Target, a DUF3253 domain-containing protein from a Rhodospirillaceae bacterium: MNDAVPKPPPPELDPIAQAILDFLCLQEPPADVKPIEVAKFVATKRARRAASPNLWRRYLPAVRQQGKFLARQGRILIIHRGQPADPNSVKGLVRYRLVETDAKVDA

Starting design, an 88-residue minibinder: SEEAKKREKELEKIVEDMEREGPAPEPKETMERIIEVLKKNPSIGDLENAKKQLKEVKGENPNDILIKMFLDELISYAEDMIKAKKNQ

Backbone model:
């Protein structure tokens, strides 16, 4: 509860990791999102006009890697068939869910 | 049963995702053939054969992340069906 020692600032996120968090925060109401949807979001932001309809495929590997990274940090959950899954072993079709930040940091 | 109906809905979702965002034509055709086997109340032997074929397609497409995502999901689906049949 009384934490007098300040923690160092977190390292700067990879832009793709930040894009996952940004896309999750844009969902109103909150929703679980597919890695493909994040990849399309990134492709749209980086293409200024008539982008190839398959550009998102190039971002998908990075999105998947960064999703696992964020899940290992506890910032998102990786959801498989409606259930939280272990980011170190999960395979197949997944979604990402934002973790609520209601931990009592000051308490 | 309720569990069987739940699995059928999961398979339908996989098929819908493949139709919208799926892999290239040739691996997709093989995957669709295997999906038809999965729909027909397959035996454990059929399921093991389906897993073998899916793993072969995965090995033939080492650099296609999208194909691997769908193949892993179908393999997991077959494994779940095997577990359910063995626990009956």
């Amino acid at each position: 509860m009384n934490d007098a020692v300040p923690k160092p600032p977190p390292p700067e996120l990879d832009p793709i990791a930040q894009a996952i968090l940004d896309f999750l925060c844009l969902q109103e109401p909150p929703a679980d999102v597919k890695p493909i949807e994040v990849a399309k979001f990134v492709a749209t932001k980086r293409a200024r006009r008539a982008a190839s309809p398959n550009l998102w495929r190039r971002y998908l590997p990075a999105v998947r890697q960064q999703g696992k990274f964020l899940a290992r940090q506890g910032r998102i959950l990786i959801i498989h068939r409606g259930q939280p899954a272990d980011p170190n072993s999960v395979k197949g079709l997944v979604r990402y869910r934002l973790v609520e930040t209601d931990a009592k940091v000051d308490a | 049963s309720e569990e069987a109906k739940k699995r059928e809905k999961e398979l339908e979702k996989i098929v819908e995702d493949m139709e919208r965002e799926g892999p290239a034509p040739e691996p997709k055709e093989t995957m669709e053939r295997i999906i038809e086997v999965l729909k027909k109340n397959p035996s454990i032997g059929d399921l093991e054969n389906a897993k073998k074929q899916l793993k072969e397609v995965k090995g033939e497409n080492p650099n296609d992340i999208l194909i691997k995502m769908f193949l892993d999901e179908l393999i997991s689906y077959a494994e779940d069906m095997i577990k359910a049949k063995k626990n009956q």

The site on the target combined helical residues (Ile36, Lys40, Trp56, Arg57, Leu60, Pro61, Arg64) with loop residues (Lys34, His80, Arg81, Lys91, Gly92, Leu93), mixing nonpolar side chains with positive charges. The binder faced it mainly with helices 1 and 4. Every structure and every effect on binding described here came from computation, not experiment.

Trial 1 was E73F, in binder helix 4. Glu73 had hydrogen-bonded to the target's His80 and Leu93 backbone, formed a salt bridge with Arg81 and rested against Leu93. With E73F, predicted binding came out far weaker than for the starting design, which was kept. No reliable bound structure emerged, probably because a bulky nonpolar ring could not replace the carboxylate's polar contacts.

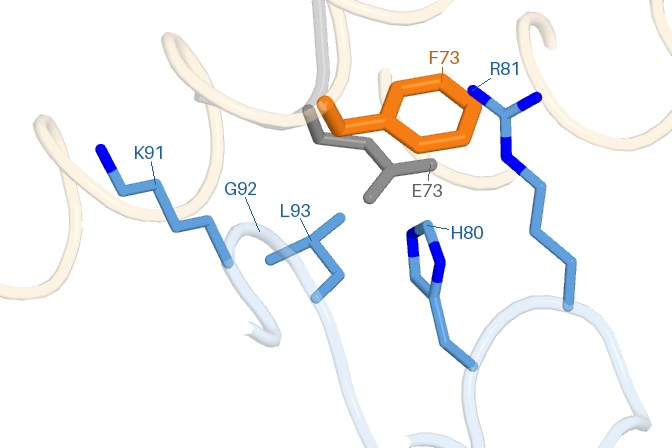
E73F laid onto the earlier design's pose, with the old side chain gray, the new one orange and target His80, Arg81, Lys91, Gly92 and Leu93 blue. These views use one predicted model apiece and draw its polar contacts as dashes; the text follows the consensus of the predictions, so the two can differ.

Trial 2 was E21D+E73W. Glu21, in helix 1, had touched target Ile36 and paired with Lys40, while Glu73 had engaged His80, Arg81 and Leu93. Incorporating both edits was predicted to reduce affinity sharply. The binder could not be placed with confidence, and the effects of the shorter acid and the large indole could not be separated.

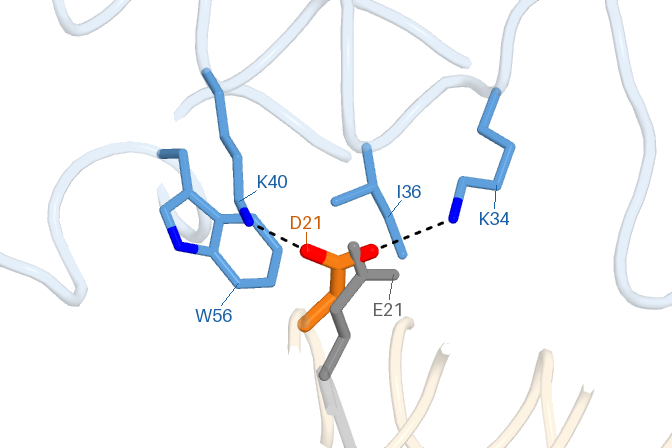
E21D with target Lys34, Ile36, Lys40 and Trp56.

Trial 3, E73W+D80K, replaced two helix 4 acids that had both formed salt bridges with target Arg81. This pair hurt modelled binding badly. There was no trustworthy pose to inspect, but removing negative charge and adding a lysine beside an arginine was plausibly unfavorable.

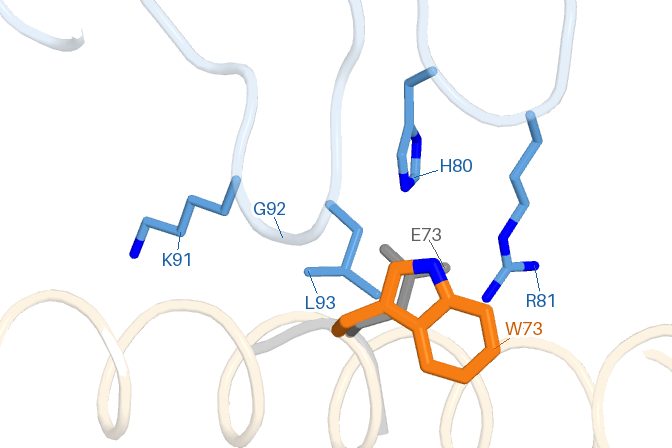
E73W laid onto the earlier design's pose, near target His80, Arg81 and Leu93.

Trial 4 was I65E, in helix 4, where Ile65 had lain against target Leu60, Pro61 and Arg64. With I65E, computed binding came out far stronger than for the start, and this became the best design so far. Glu65 kept that packing and added a salt bridge to Arg64, suggesting that its methylenes covered the nonpolar surface while its tip matched the charge. Elsewhere, binder Glu21 gained a backbone hydrogen bond to target Arg57, Met69 reached target Ile36 and Glu73 reached target Gly92, while Glu10 lost its bridge to target Arg81.

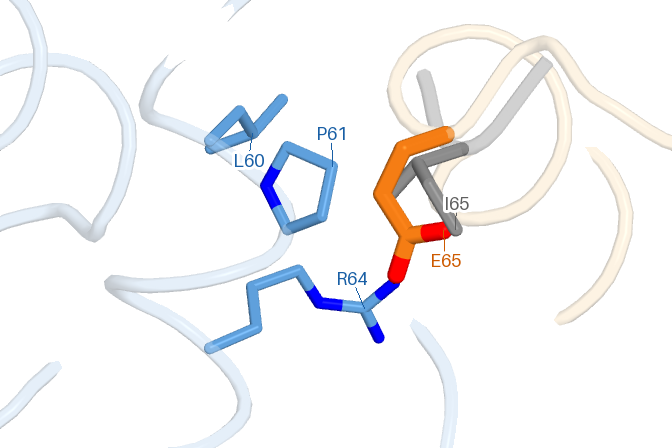
I65E with target Leu60, Pro61 and Arg64.

Trial 5 was R20P, in helix 1, where Arg20 had sat near the like charge of target Lys34. Incorporating it was predicted to reduce affinity relative to the I65E design. Pro20 made no lasting target contact, and neighboring Glu21 shifted from target Ile36 to Trp56. Proline lacks the amide hydrogen that a helix uses, so local distortion may have outweighed any relief from repulsion.

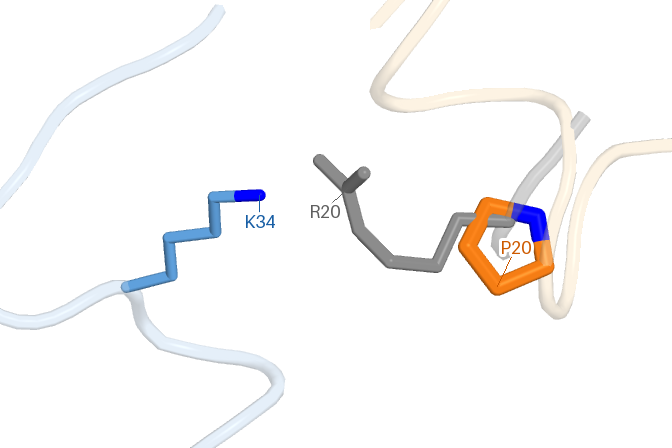
R20P with target Lys34.

Trial 6 was E21D+F70W. Glu21 had contacted target Ile36, Lys40 and Arg57, and Phe70, in helix 4, had leaned on target Leu93. Together the edits greatly hurt predicted binding. Asp21 and Trp70 kept those partners except Arg57, and binder Glu10 regained target Arg81. However, binder Glu65 lost its packing against Leu60 and Arg64, and Met69 came away from Leu60. Either size change might have unseated helix 4.

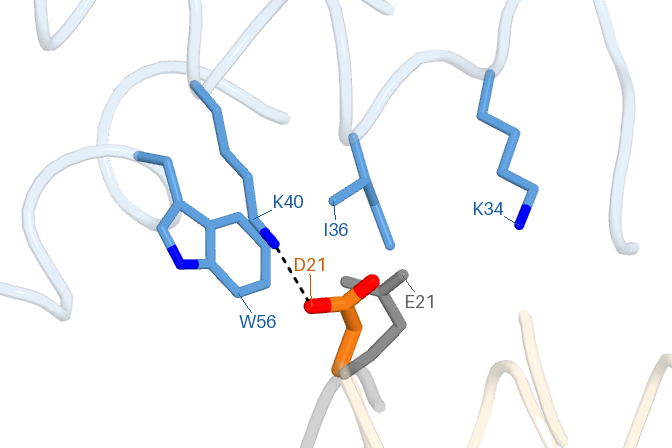
E21D beside target Lys34, Ile36, Lys40 and Trp56.

Trial 7 was K13W+E73T. Lys13, in helix 1, had no persistent target contact, whereas Glu73 had engaged target His80, Arg81, Gly92 and Leu93. With these edits, modelled binding came out far weaker than for the best design so far. Trp13 found no partner, and Thr73 retained only the Leu93 packing and backbone hydrogen bond. Threonine was probably too short to span this part of the site, though its effect was not isolated.

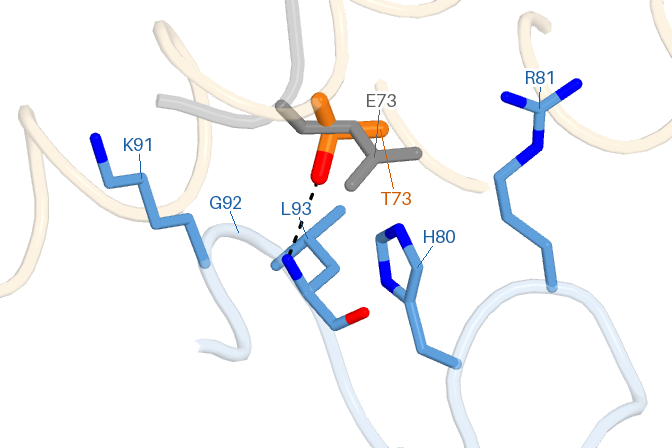
E73T with target His80, Arg81, Gly92 and Leu93.

Trial 8 made E73W alone, again replacing the glutamate that met the target loops at His80 and Leu93. Incorporating it cut predicted affinity severely and left no dependable pose. The tryptophan was thus sufficient for a large loss, likely because it supplied bulk where a hydrogen-bond acceptor had fitted.

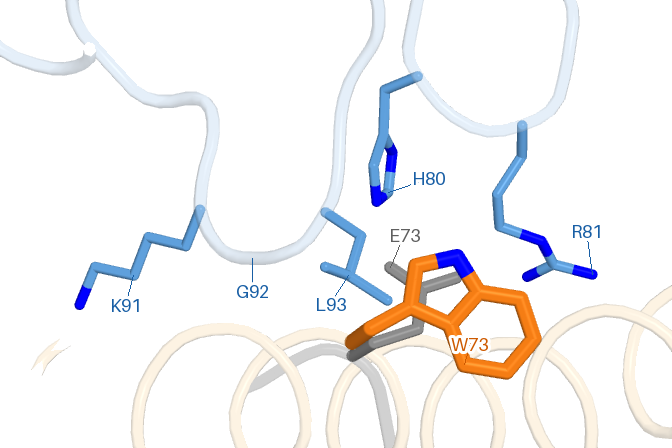
E73W with target His80, Arg81, Gly92 and Leu93.

Trial 9 was D17L+E73R. Asp17, in helix 1, had formed a salt bridge with target Lys34, and Glu73 still had its loop contacts. The combination was very damaging to computed binding, and the bound arrangement was uncertain. Losing one acid and reversing the charge of another presumably suited this basic surface poorly.

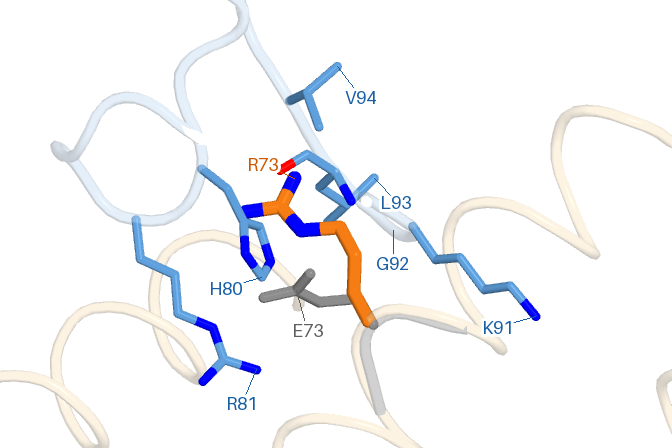
E73R laid onto the earlier design's pose, near target His80, Arg81, Leu93 and Val94.

Trial 10 was E21L+Y77Q. Glu21 had contacted target Ile36, Lys40 and Arg57, and Tyr77, in helix 4, had rested on target Arg81. With this pair, predicted binding came out weaker than for the best design so far. Leu21 kept only Ile36, while Gln77 still lay against Arg81. The lost polar contacts at 21 or the lost ring at 77 could have been responsible.

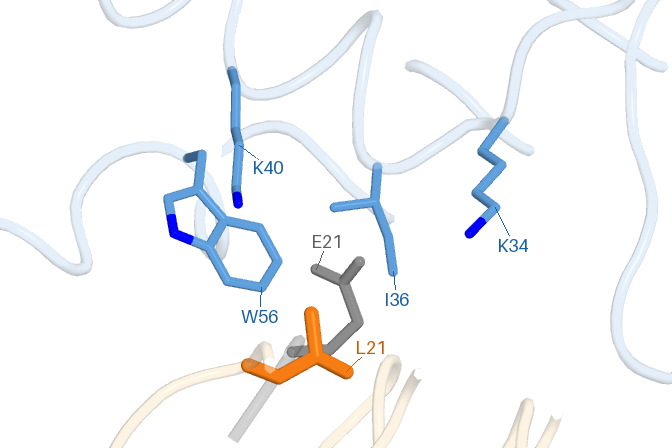
E21L with target Lys34, Ile36, Lys40 and Trp56.

Trial 11 was D17W+E65F. Asp17 had paired with target Lys34, and Glu65 had covered target Leu60, Pro61 and Arg64, bridging to the last. Incorporating the two aromatics was predicted to reduce affinity greatly. Trp17 spread over target Lys34, Leu93 and Arg95, but Phe65 touched only Pro61. Binder Glu21 also lost Arg57, and Tyr77 lost Arg81. The added packing apparently could not compensate for the missing salt bridges and other contacts.

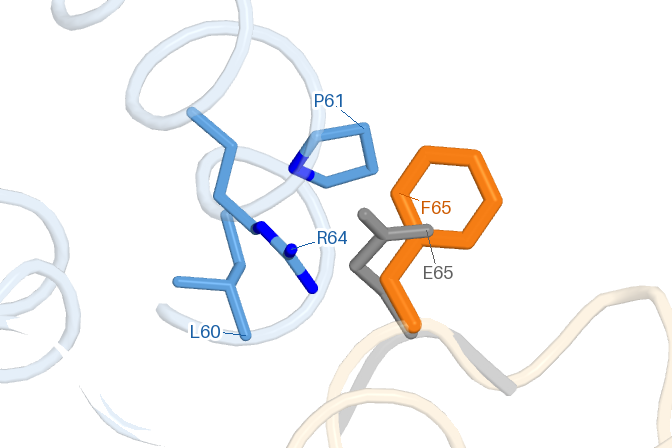
E65F with target Leu60, Pro61 and Arg64.

Trial 12, K13Y+E65S, changed the unengaged Lys13 and the glutamate paired with target Arg64. It hurt modelled binding heavily. Tyr13 made no stable contact, while Ser65 touched Pro61 and hydrogen-bonded to Arg64. At target Arg81, binder Glu10 regained its bridge and Tyr77 lost its packing. A small neutral hydroxyl seemed a poor substitute for glutamate's length and charge, although Tyr13 may have contributed.

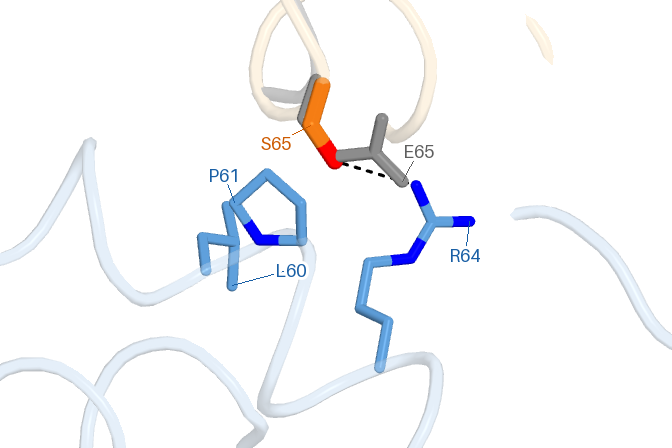
E65S with target Leu60, Pro61 and Arg64.

Trial 13, E21K+E65R, changed the glutamates that had bridged to target Lys40 and Arg64, respectively. With both edits, computed binding came out far weaker than for the best design so far. No credible complex emerged, consistent with repulsion between the new positive charges and the target's own.

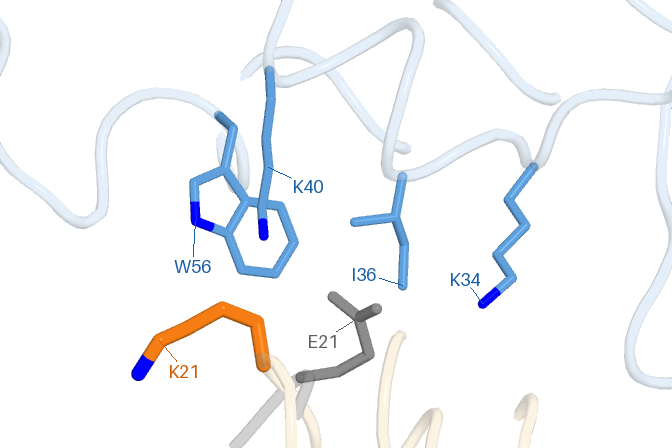
E21K with target Lys34, Ile36, Lys40 and Trp56.

Trial 14 was D80Y, in helix 4, where Asp80 had formed a salt bridge with target Arg81. Incorporating it lowered predicted affinity steeply. Tyr80 only grazed the arginine, so this single edit pointed to the charge pair as an important support.

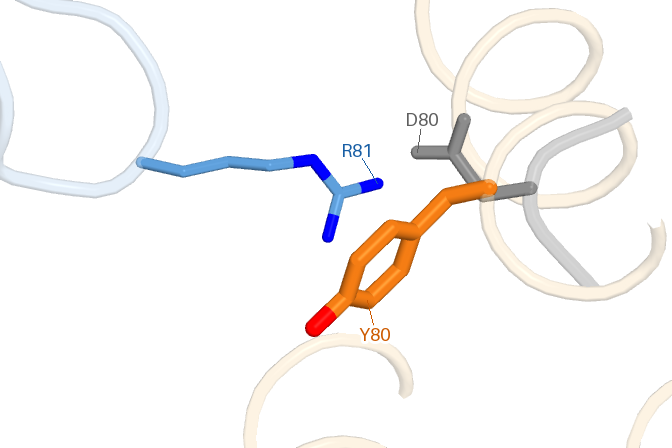
D80Y with target Arg81.

Trial 15 was E32K+Y77R. Glu32, in helix 2, had no regular target contact, and Tyr77 had lain against target Arg81. The pair helped predicted binding and joined I65E in the best design so far. Lys32 stayed off the interface, while Arg77 packed against Arg81 despite their like charges. Arginines can stack, especially with acids nearby, but the contacts did not explain the gain or show which edit produced it.

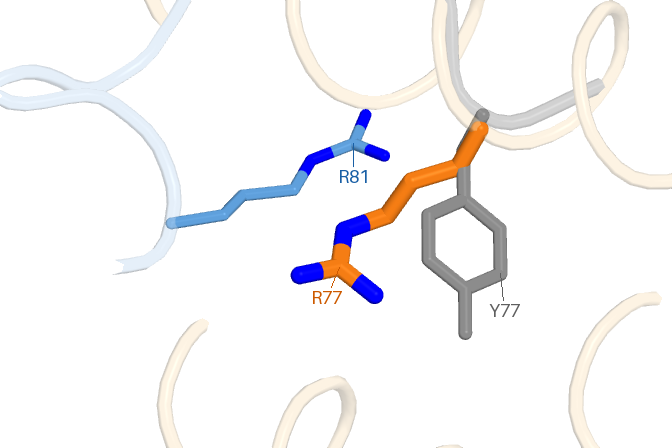
Y77R with target Arg81.

Trial 16 was K13E+S76D. Lys13 had no steady partner, and Ser76, in helix 4, had hydrogen-bonded to target Arg81. With these edits, modelled binding came out about equal to the best design so far, which was retained. Glu13 remained unengaged. Asp76 formed a salt bridge with Arg81 as binder Glu73 lost its own, so the arginine may simply have exchanged partners.

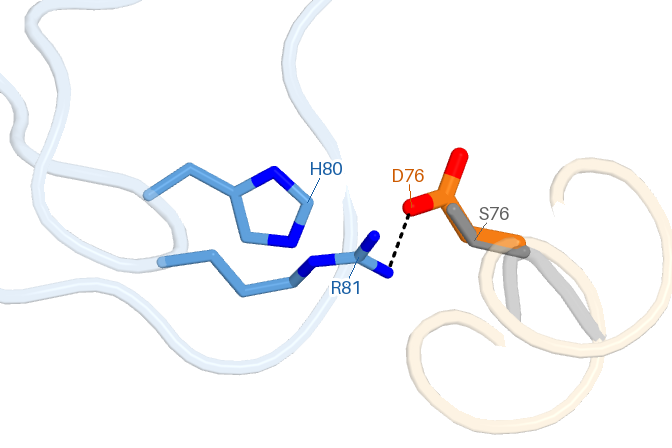
S76D with target His80 and Arg81.

Trial 17 was E21D+D72L. Glu21 had met target Ile36, Lys40 and Arg57, and Asp72, in helix 4, had touched target Lys91. Incorporating the pair was predicted to reduce affinity drastically, and no reliable pose remained. Shorter reach at 21 and the loss of an acid beside Lys91 were both possible causes.

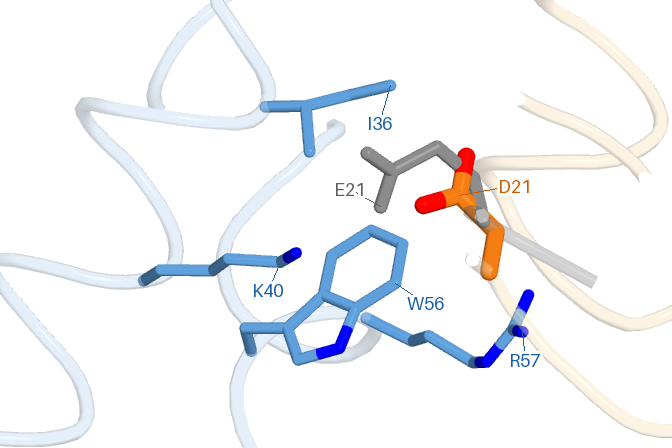
E21D laid onto the earlier design's pose, near target Ile36, Lys40, Trp56 and Arg57.

Trial 18 was E21Y+N41G. Glu21 had those same partners, while Asn41, in a binder loop, had no consistent target contact. These edits left computed binding about unchanged and were not carried forward. Tyr21 lay against target Ile36, Lys40 and Trp56 and kept the backbone hydrogen bond to Arg57, while binder Ser76 lost its bond to Arg81. Broader packing by the ring may have offset the missing salt bridge.

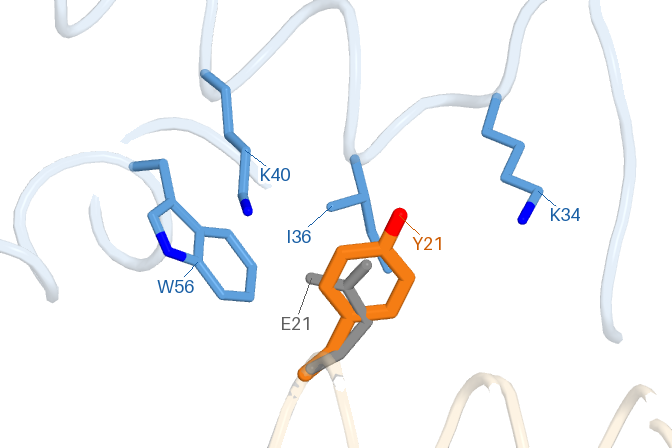
E21Y with target Lys34, Ile36, Lys40 and Trp56.

Trial 19 was E8K+P23V. Glu8, in helix 1, had no lasting target contact, and Pro23, in the following loop, had only brushed target Arg57. With E8K+P23V, predicted binding came out stronger than for the best design so far, and both edits were kept. Lys8 was likewise unengaged, and Val23 still only brushed Arg57. Target Arg81 gained a salt bridge with binder Glu10 and lost its polar links to Glu73 and Ser76. A subtle repositioning was possible, but the contacts gave no clear reason for the gain.

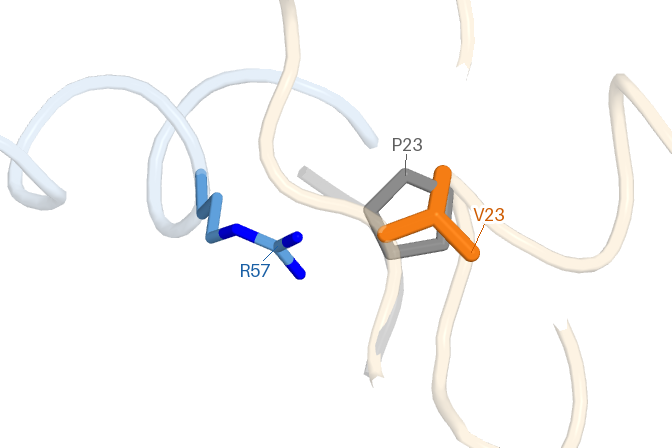
P23V with target Arg57.

The best design overall carried E8K+P23V+E32K+I65E+Y77R and was predicted to bind far more strongly than the start, with a confidently modelled interface.

Final design: SEEAKKRKKELEKIVEDMEREGVAPEPKETMKRIIEVLKKNPSIGDLENAKKQLKEVKGENPNDELIKMFLDELISRAEDMIKAKKNQ

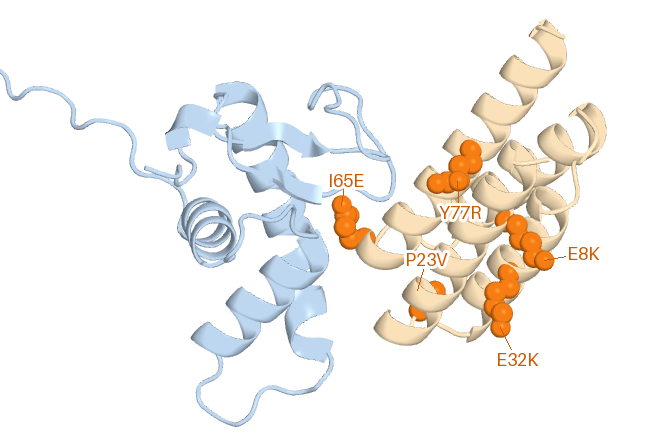
The whole final complex, with the target pale blue, the binder pale orange and the side chains that differ from the start as orange spheres.

For this target, the predictions favored well-placed acids around a nonpolar center. The clearest preferences were in binder helix 4: glutamate at 65 to lie across target Leu60 and Pro61 and pair with Arg64, glutamate at 73 to hydrogen-bond to His80 and the Leu93 backbone, and aspartate at 80 to pair with Arg81. Glu73's own bridge to Arg81 appeared dispensable. Binder Leu66, Met69 and Phe70 together covered target Ile36, Trp56, Leu60 and Leu93, although none was varied alone. In helix 1, Asp17 and Glu21 matched target Lys34 and Lys40, and tyrosine at 21 seemed a tolerable alternative.

The predictions disfavored aromatics at 73 or 80 and proline at 20. On the less certain evidence of paired edits, they also disfavored shortening 21, 65 or 73, making those positions positive, or placing phenylalanine at 65. They did not simply reward more negative charge, since variants with lysine at 8 or 32 and arginine at 77 ranked higher. What they favored was an acid of suitable length where it could reach a specific partner on the target.